Scientist: We start from an antibody Fv against a T9SS type A sorting domain-containing protein from Phnomibacter ginsenosidimutans.

The target sequence is: MFVLNCMLATGQQITYSIADAAGRILMTNKQAVQQGMSQVSVDVSRMPAGILYLQIQTQDGQRTVQKLMKQ

The starting design is: VH: EVQLVESGGGLVKPGGSLRLSCAASGFTITNDAMNWVRQAPGKGLEWVGRIMSKIFGYPTDYAAPVKGRFTISRDDSKNTLYLQMNSLKSEDTAVYYCTTTGRPEDEPSARDYWGQGTLVTVSS VL: QSVLTQPPSVSGAPGQRVTISCTGSSSNIGASYYVYWYQQLPGTAPKLIIYGNNKRPSGVPDRFSASKSGPSASLAITGLQAEDEADYYCQSLGRSPSTAVVFGTGTKVTVL

The predicted pose of the binder on its target:
């Protein structure tokens, strides 16, 4: 389980994608998130161990990328 | 027809530089991670590095033998991947392949595109 | 660099079954990473024949199959044919950014 902190100016749908170290997309998901500070839980339990790249894109044009280490 | 075509290989002396290109046709690379893989003559495959797609902000990772000497870049508007090779050593002599990985889908992509390779020879 | 160990060569007569082992460690195959298999015909670029441990891309004959158990993977070719004579590489992921993609040492398949 991995938790993302989001700060959004409006309630909106976000899109997030996860890729492995070779760049292979493992999942893409959309989730509605409330205005303001919110937490988004991402279940990585069935994903490979090692480095994962998480990308989040908001409808209002914000984009963030995080490198994760999964055991 | 889908193709990846590498170019820019050749003979270069140790300490020299070379820039490889990989032009894609029949598909656009914008949503794909791209990798460089090399194969020394008579030897096996060796991963060189990878650049992620635009949605990930183009982060790169490199194999230890080349980190700090090689730089991967891409120009999605030209549908082209690049490898800048500096401070070349004899152990960099190989055929260099570009290849795709990672598609944003509900299931893993079964397609895997490779170029024909371009030979880089590092010799005095 | 981490390597996946494969036998240097295997051989079989036409119609026979051959298997190719690919042995890694807890830092790659044993850490639940997916295993891929590539065929490289003489003078050509590699071609993906197995992805996701045991799945075949469209156009790959069902006489190619693969499995994974712990730190080891295996490719099987049944009904061996002359055109199967090639080098075969397994591929997995590694734990470090500098070893993010790991290839096996390669196996030459000879058809007798």
């Amino acid at each position: 389980m991995f938790v993302l902190n989001c700060m959004l100016a409006t309630g909106q749908q976000i899109t997030y994608s996860i890729a492995d170290a070779a760049g292979r997309i493992l999942m893409t998901n959309k989730q509605a998130v409330q205005q303001g500070m919110s937490q988004v839980s991402v279940d990585v339990s069935r994903m490979p161990a090692g480095i994962l790249y998480l990308q989040i894109q908001t409808q209002d044009g914000q984009r963030t990328v995080q490198k994760l280490m999964k055991q | 027809e889908v193709q990846l075509v590498e170019s820019g290989g050749g003979l270069v002396k140790p300490g020299g530089s070379l820039r490889l290109s990989c032009a894609a046709s029949g598909f656009t690379i914008t949503n794909d991670a791209m990798n460089w893989v090399r194969q020394a003559p008579g030897k096996g495959l060796e991963w060189v590095g990878r650049i992620m797609s635009k949605i990930f902000g183009y982060p790169t990772d490199y194999a230890a033998p080349v980190k700090g000497r090689f730089t991967i870049s891409r120009d999605d508007s030209k549908n082209t991947l690049y490898l800048q090779m500096n401070s070349l050593k004899s152990e960099d002599t190989a055929v260099y392949y570009c290849t795709t990985t990672g598609r944003p889908e509900d299931e893993p992509s079964a397609r895997d595109y490779w170029g024909q390779g371009t030979l880089v020879t590092v010799s005095s | 660099q981490s390597v996946l160990t494969q036998p240097p060569s295997v051989s079989g007569a036409p119609g026979q079954r051959v298997t190719i082992s690919c042995t890694g460690s807890s830092s790659n195959i044993g850490a639940s990473y997916y295993v891929y298999w590539y065929q490289q015909l003489p003078g050509t670029a590699p071609k993906l024949i197995i992805y996701g441990n045991n799945k075949r891309p469209s156009g790959v004959p069902d006489r190619f199959s693969a499995s994974k158990s712990g730190p080891s993977a295996s490719l099987a070719i049944t009904g061996l044919q002359a055109e199967d004579e090639a080098d075969y590489y397994c591929q997995s992921l590694g734990r470090s950014p500098s070893t993010a993609v790991v290839f096996g040492t390669g196996t030459k398949v000879t058809v007798l």

How does it sit on the target?

Colleague: The prediction cannot place it reliably. Every structure and outcome here comes from computation, not from an assay. Residues are numbered sequentially along each chain, not by an antibody scheme. Each mutant is made from, and compared with, the incumbent, our best design so far.

Scientist: What does VL V101A do in CDR-L3?

Colleague: It is a poorer predicted binder. Alanine trims two methyl groups from valine, but neither design settles into a dependable position, so no lost contact can be blamed.

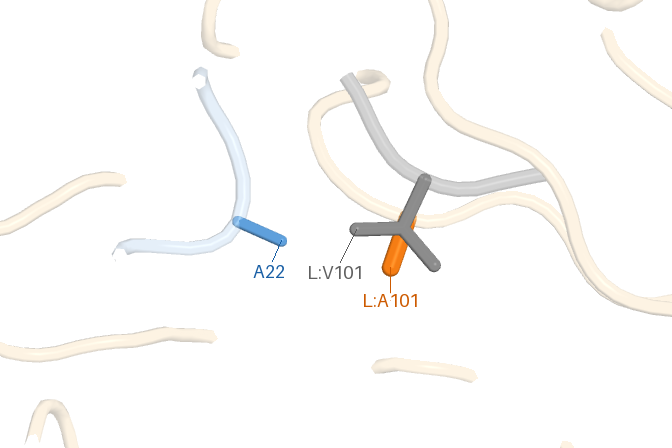
VL V101A is shown near target Ala22, with the old side chain gray, the new one orange and target residues blue. The close-ups each come from a single predicted structure, whose polar contacts are dashed; the description keeps to bonds found in a majority of the models.

Scientist: And VL Y36Q, in CDR-L1?

Colleague: Computed binding is about unchanged. With a flexible amide replacing the aromatic ring, the mutant can be placed on the target, but VL Gln36 only grazes target Arg24. The starting design remains the incumbent.

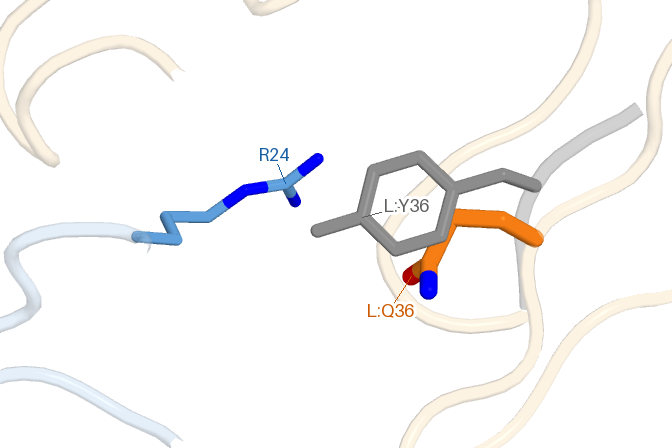
VL Y36Q is shown with target Arg24.

Scientist: What about keeping the positive charge with VH R50K in CDR-H2?

Colleague: The calculation has no real preference. VH Lys50 hydrogen-bonds to the backbone of target Ala21 and to Tyr53, and rests against both and Ala22. These contacts bring no overall gain, so arginine stays.

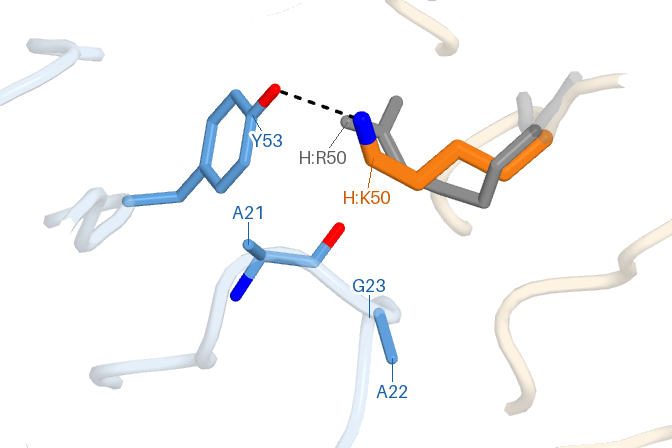
VH R50K is shown with target Ala21, Ala22, Gly23 and Tyr53.

Scientist: How does VH A33L/N35R fare in CDR-H1?

Colleague: It underperforms in silico. Both edits add bulk and one adds charge, so crowding is conceivable. However, the binding position is uncertain before and after, and the effects of the two edits cannot be separated.

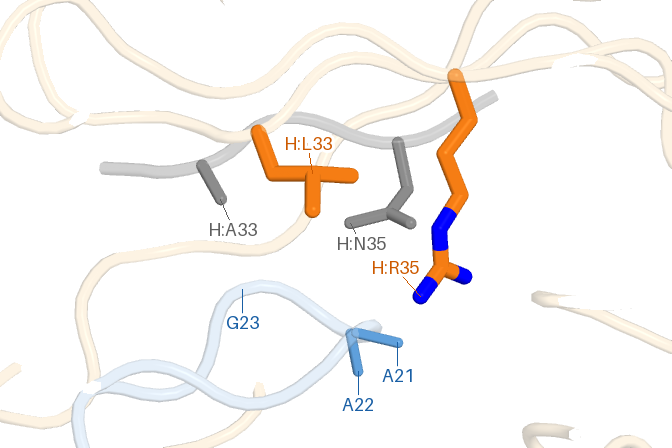
VH A33L/N35R is shown with target Ala21, Ala22 and Gly23.

Scientist: Suppose we put an acid in CDR-L1, with VL Y36E?

Colleague: Predicted affinity is lower. One might expect glutamate to pair with target Arg24, which glutamine grazed, but no trustworthy arrangement emerges. The contacts leave the drop unexplained.

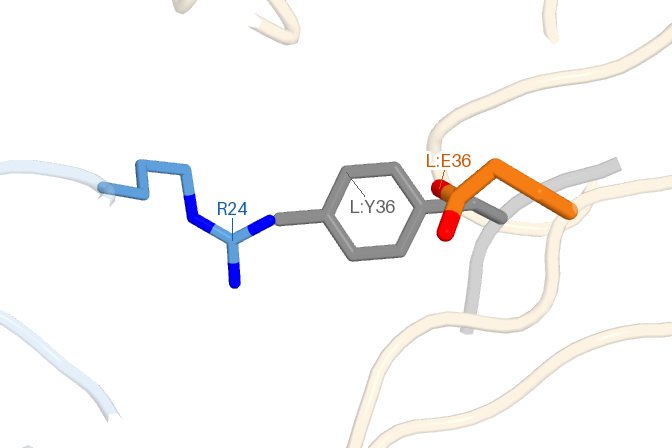
VL Y36E is shown with target Arg24.

Scientist: What happens with VH I55A/VL S32G?

Colleague: It performs about as well as the incumbent in silico. One edit shortens a hydrophobic side chain in CDR-H2, and the other removes a hydroxyl-bearing one in CDR-L1. The Fv still has no settled placement, and neither edit is kept.

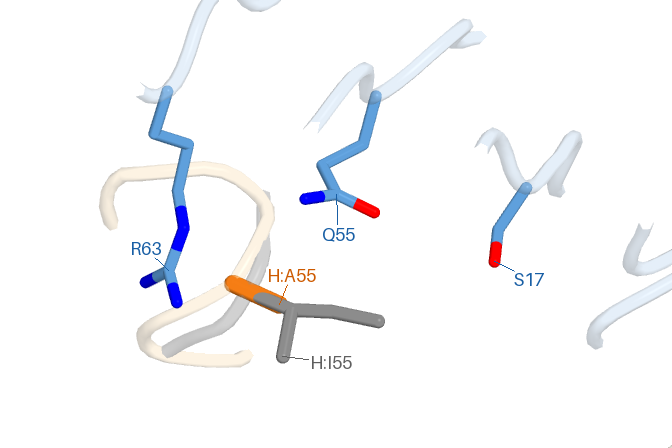
VH I55A is shown with target Ser17, Gln55 and Arg63.

Scientist: And VL Y34L, also in CDR-L1?

Colleague: Predicted affinity holds level. VL Leu34 brushes target Leu26 and Pro48. Those hydrophobic neighbors suit leucine chemically, but the contact may be too light to help.

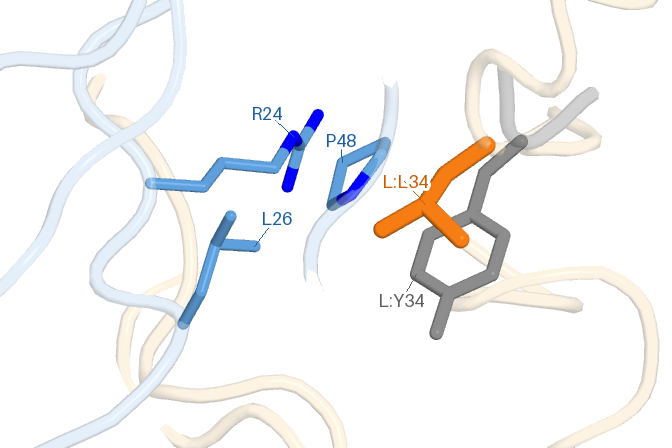
VL Y34L is shown with target Arg24, Leu26 and Pro48.

Scientist: What does VH F56Q do in CDR-H2?

Colleague: Computed binding goes down. A polar amide replaces a large hydrophobic ring, which could remove a useful packing surface. That is only an inference, since neither design is docked convincingly.

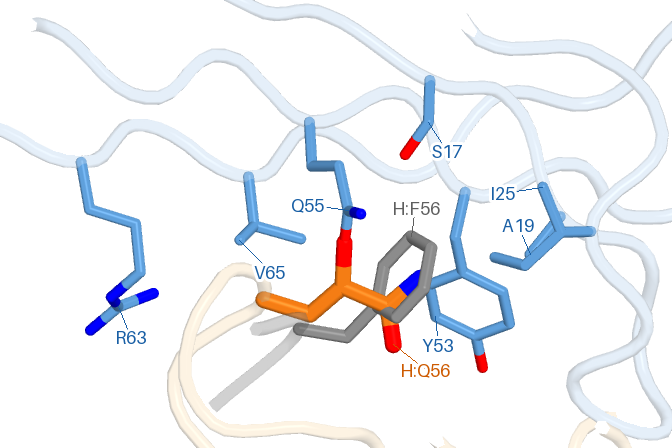
VH F56Q is shown with target Ser17, Ala19, Ile25, Tyr53, Gln55, Arg63 and Val65.

Scientist: How about VH A33G, in CDR-H1?

Colleague: That is a better predicted binder, and it becomes the incumbent. The Fv now takes a defined position, with VH Gly33 just reaching target Gly23. So faint a contact probably contributes little itself. More likely, removing the methyl group lets the target's loop approach, or lets CDR-H1 adjust its backbone.

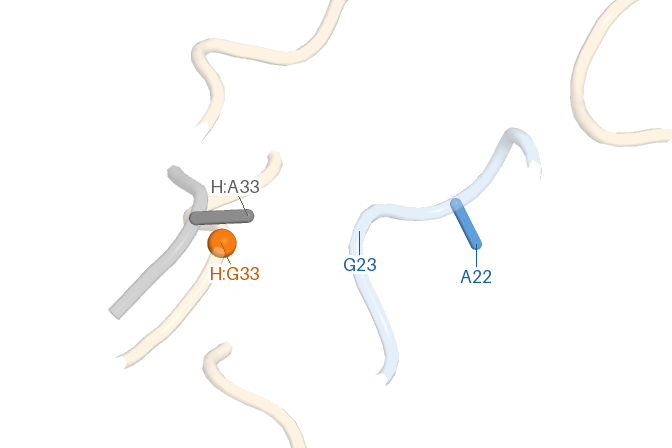
VH A33G is shown with target Ala22 and Gly23.

Scientist: With that glycine carried forward, what does VL Y34W do?

Colleague: Predicted affinity is far higher, making this the new incumbent. VL Tyr34 lies against target Pro48 and hydrogen-bonds to the backbone of Arg46. Tryptophan gives up that bond and keeps the proline contact. Proline rings stack well on aromatic faces, so the broader indole may fit better, although the contacts alone do not explain so large a gain.

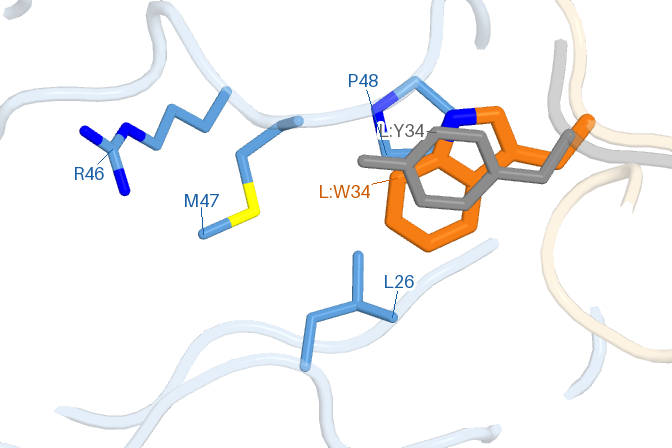
VL Y34W is shown with target Leu26, Arg46, Met47 and Pro48.

Scientist: And if that tryptophan becomes leucine, VL W34L?

Colleague: The mutant is disfavored by the calculation. Leucine still meets target Pro48, but offers a smaller, nonaromatic surface. Since leucine earlier only matched tyrosine, the benefit seems to come from tryptophan's broad double ring, beyond simple hydrophobicity. VL Trp34 stays.

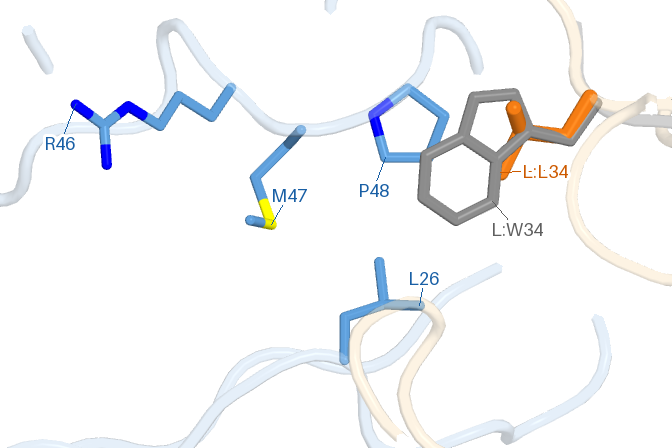
VL W34L is shown with target Leu26, Arg46, Met47 and Pro48.

Scientist: What about VL S98D in CDR-L3?

Colleague: Computed binding hardly moves. Neither serine nor aspartate makes lasting contact with the target, so the new charge has no partner there. Elsewhere, a backbone hydrogen bond from VH Lys54 to target Arg63 disappears without evident cost. The incumbent stands.

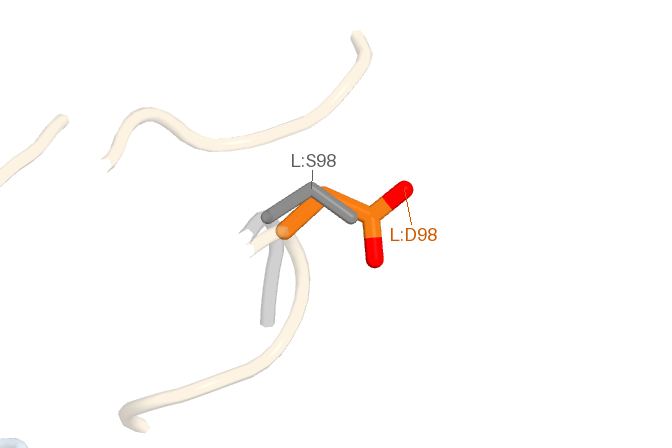
VL S98D is shown, with no target residue close enough to be drawn.

Scientist: How does VL Y36R/A100P turn out?

Colleague: It is a far poorer predicted binder. In the incumbent, VL Tyr36 rests against target Arg24, and VL Ala100 in CDR-L3 skims target Ala21. The mutant can no longer be placed reliably. Arginine could repel Arg24, and proline could distort CDR-L3, but either or both may be responsible.

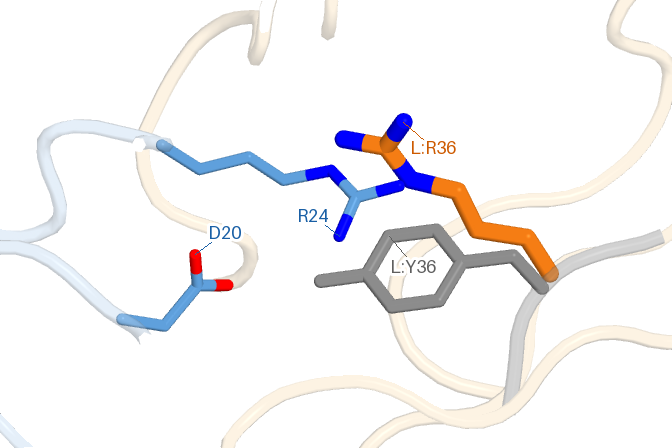
VL Y36R is shown with target Asp20 and Arg24, with the mutant laid onto the earlier design's pose.

Scientist: What comes of VH T101A/VL L93D, one edit in each CDR3?

Colleague: It outperforms the incumbent in silico, and both edits are carried forward. VH Thr101 hydrogen-bonds to the backbone of target Ala22 and touches Arg24. Alanine loses that bond but nestles against Gly23 and Arg24. VL Leu93 leans on target Asp20, whereas aspartate forms a salt bridge with Arg24, despite sitting near Asp20's like charge. Meanwhile, VL Trp34 gains contact with target Leu26, and the VH Lys54 backbone bond to target Arg63 is lost. The salt bridge is a plausible contributor, but neither edit is tested alone.

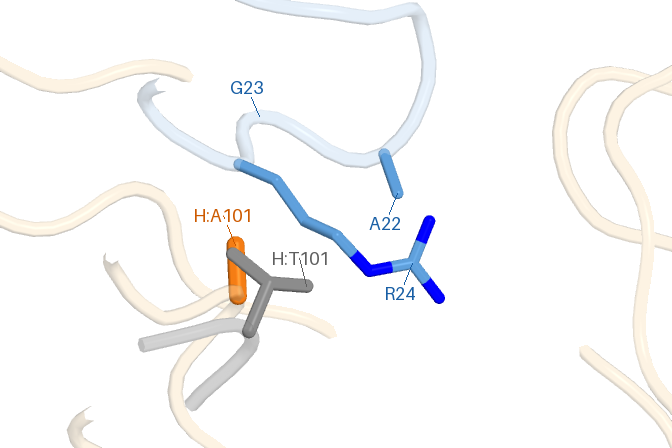
VH T101A is shown with target Ala22, Gly23 and Arg24.

Scientist: On this incumbent, what does VH I55A do by itself?

Colleague: Predicted affinity is much the same. Alanine keeps isoleucine's contact with target Gln55, and the backbones of VH Ala55 and Lys54 both gain hydrogen bonds to target Arg63. Those bonds may offset the smaller side chain, or this spot may simply matter little. Isoleucine stays.

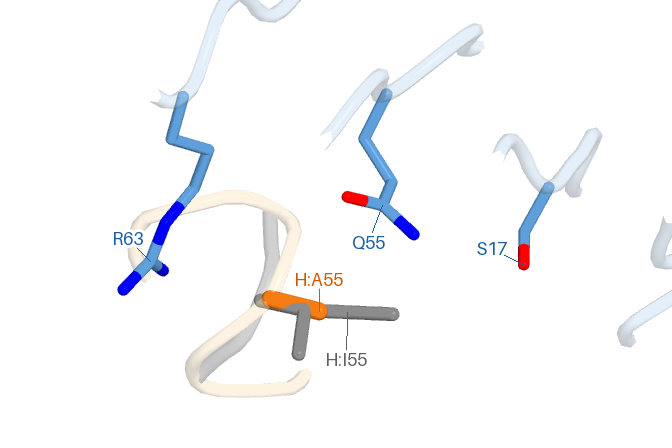
VH I55A is shown with target Ser17, Gln55 and Arg63.

Scientist: And VH G33L, back in CDR-H1?

Colleague: Computed binding goes down sharply, and the edit is dropped. VH Gly33 sits just beside target Gly23, while with leucine the Fv loses its defined position. There is probably no room for a branched side chain against that loop. This fits glycine's advantage over alanine, and the decline with VH A33L/N35R.

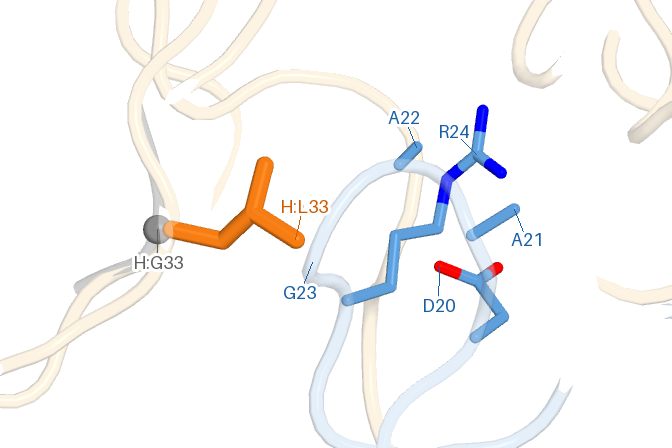
VH G33L is shown with target Asp20, Ala21, Ala22, Gly23 and Arg24, with the mutant laid onto the earlier design's pose.

Scientist: What about VH M52L/VL S32V?

Colleague: The calculation disfavors it. VH Met52 in CDR-H2 lies against target Gly23 and Tyr53, while leucine reaches only Tyr53. In CDR-L1, valine preserves both serine's packing against target Ala49 and the hydrogen bond between their backbones. Losing methionine's longer reach may be the cause, but the paired edits leave that open.

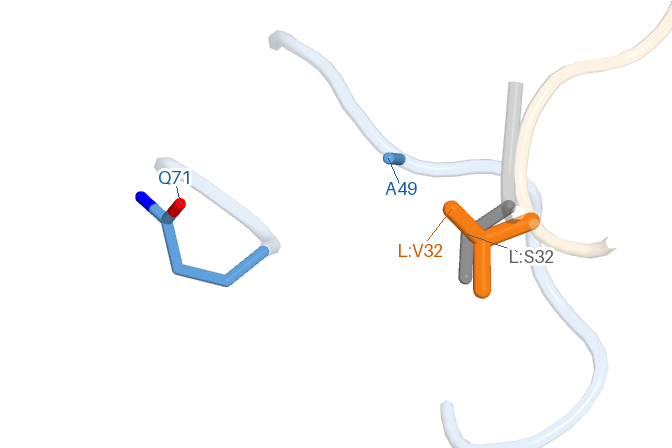
VL S32V is shown with target Ala49 and Gln71.

Scientist: Which design is best overall, then?

Colleague: The one carrying VH A33G/T101A and VL Y34W/L93D. It is a far better predicted binder than the start, and its interface is modelled with confidence.

Its sequence is: VH: EVQLVESGGGLVKPGGSLRLSCAASGFTITNDGMNWVRQAPGKGLEWVGRIMSKIFGYPTDYAAPVKGRFTISRDDSKNTLYLQMNSLKSEDTAVYYCTTAGRPEDEPSARDYWGQGTLVTVSS VL: QSVLTQPPSVSGAPGQRVTISCTGSSSNIGASYWVYWYQQLPGTAPKLIIYGNNKRPSGVPDRFSASKSGPSASLAITGLQAEDEADYYCQSDGRSPSTAVVFGTGTKVTVL

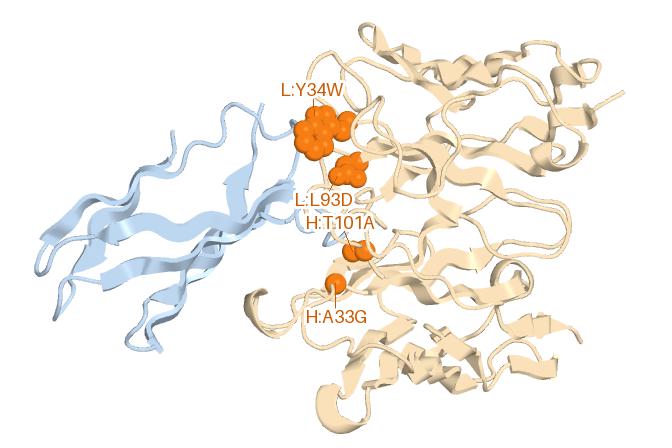
The final complex is shown with the target pale blue, the binder pale orange and the side chains that differ from the start as orange spheres.

Scientist: So what does this target want from a binder?

Colleague: The predictions favor a close fit around the target loop from Asp20 to Ile25, with glycine at VH 33 apparently making room. VH Asn35 and Arg50 supply hydrogen bonds to that loop's backbone. Target Arg24 is surrounded by an acid at VL Asp93, hydrogen-bonding groups at VL Tyr38 and Gln91, and packing from VL Tyr36 and VH Ala101 and Pro104. The acid and the small VH Ala101 are supported only as a pair.

On either side, the calculations favor hydrophobic cover. Tryptophan is the preferred residue at VL 34, against target Leu26 and Pro48. VH Phe56 spreads its ring over target Ser17, Ala19, Ile25, Tyr53 and Gln55, with VH Met52 also against Tyr53. Backbone hydrogen bonds join VH Gly102 to target Ile25 and VL Ser32 to target Ala49.

The predictions argue against bulk at VH 33, glutamine at VH 56, and leucine in place of VL Trp34. They also disfavor shrinking VL Val101, which contacts target Ala22 in the final model, and putting glutamate at VL 36. Arginine there is suspect too, though seen only alongside another edit. Extra hydrogen bonds to target Arg63 bring no computed gain, so the fit around the loop and its hydrophobic flanks looks like the priority.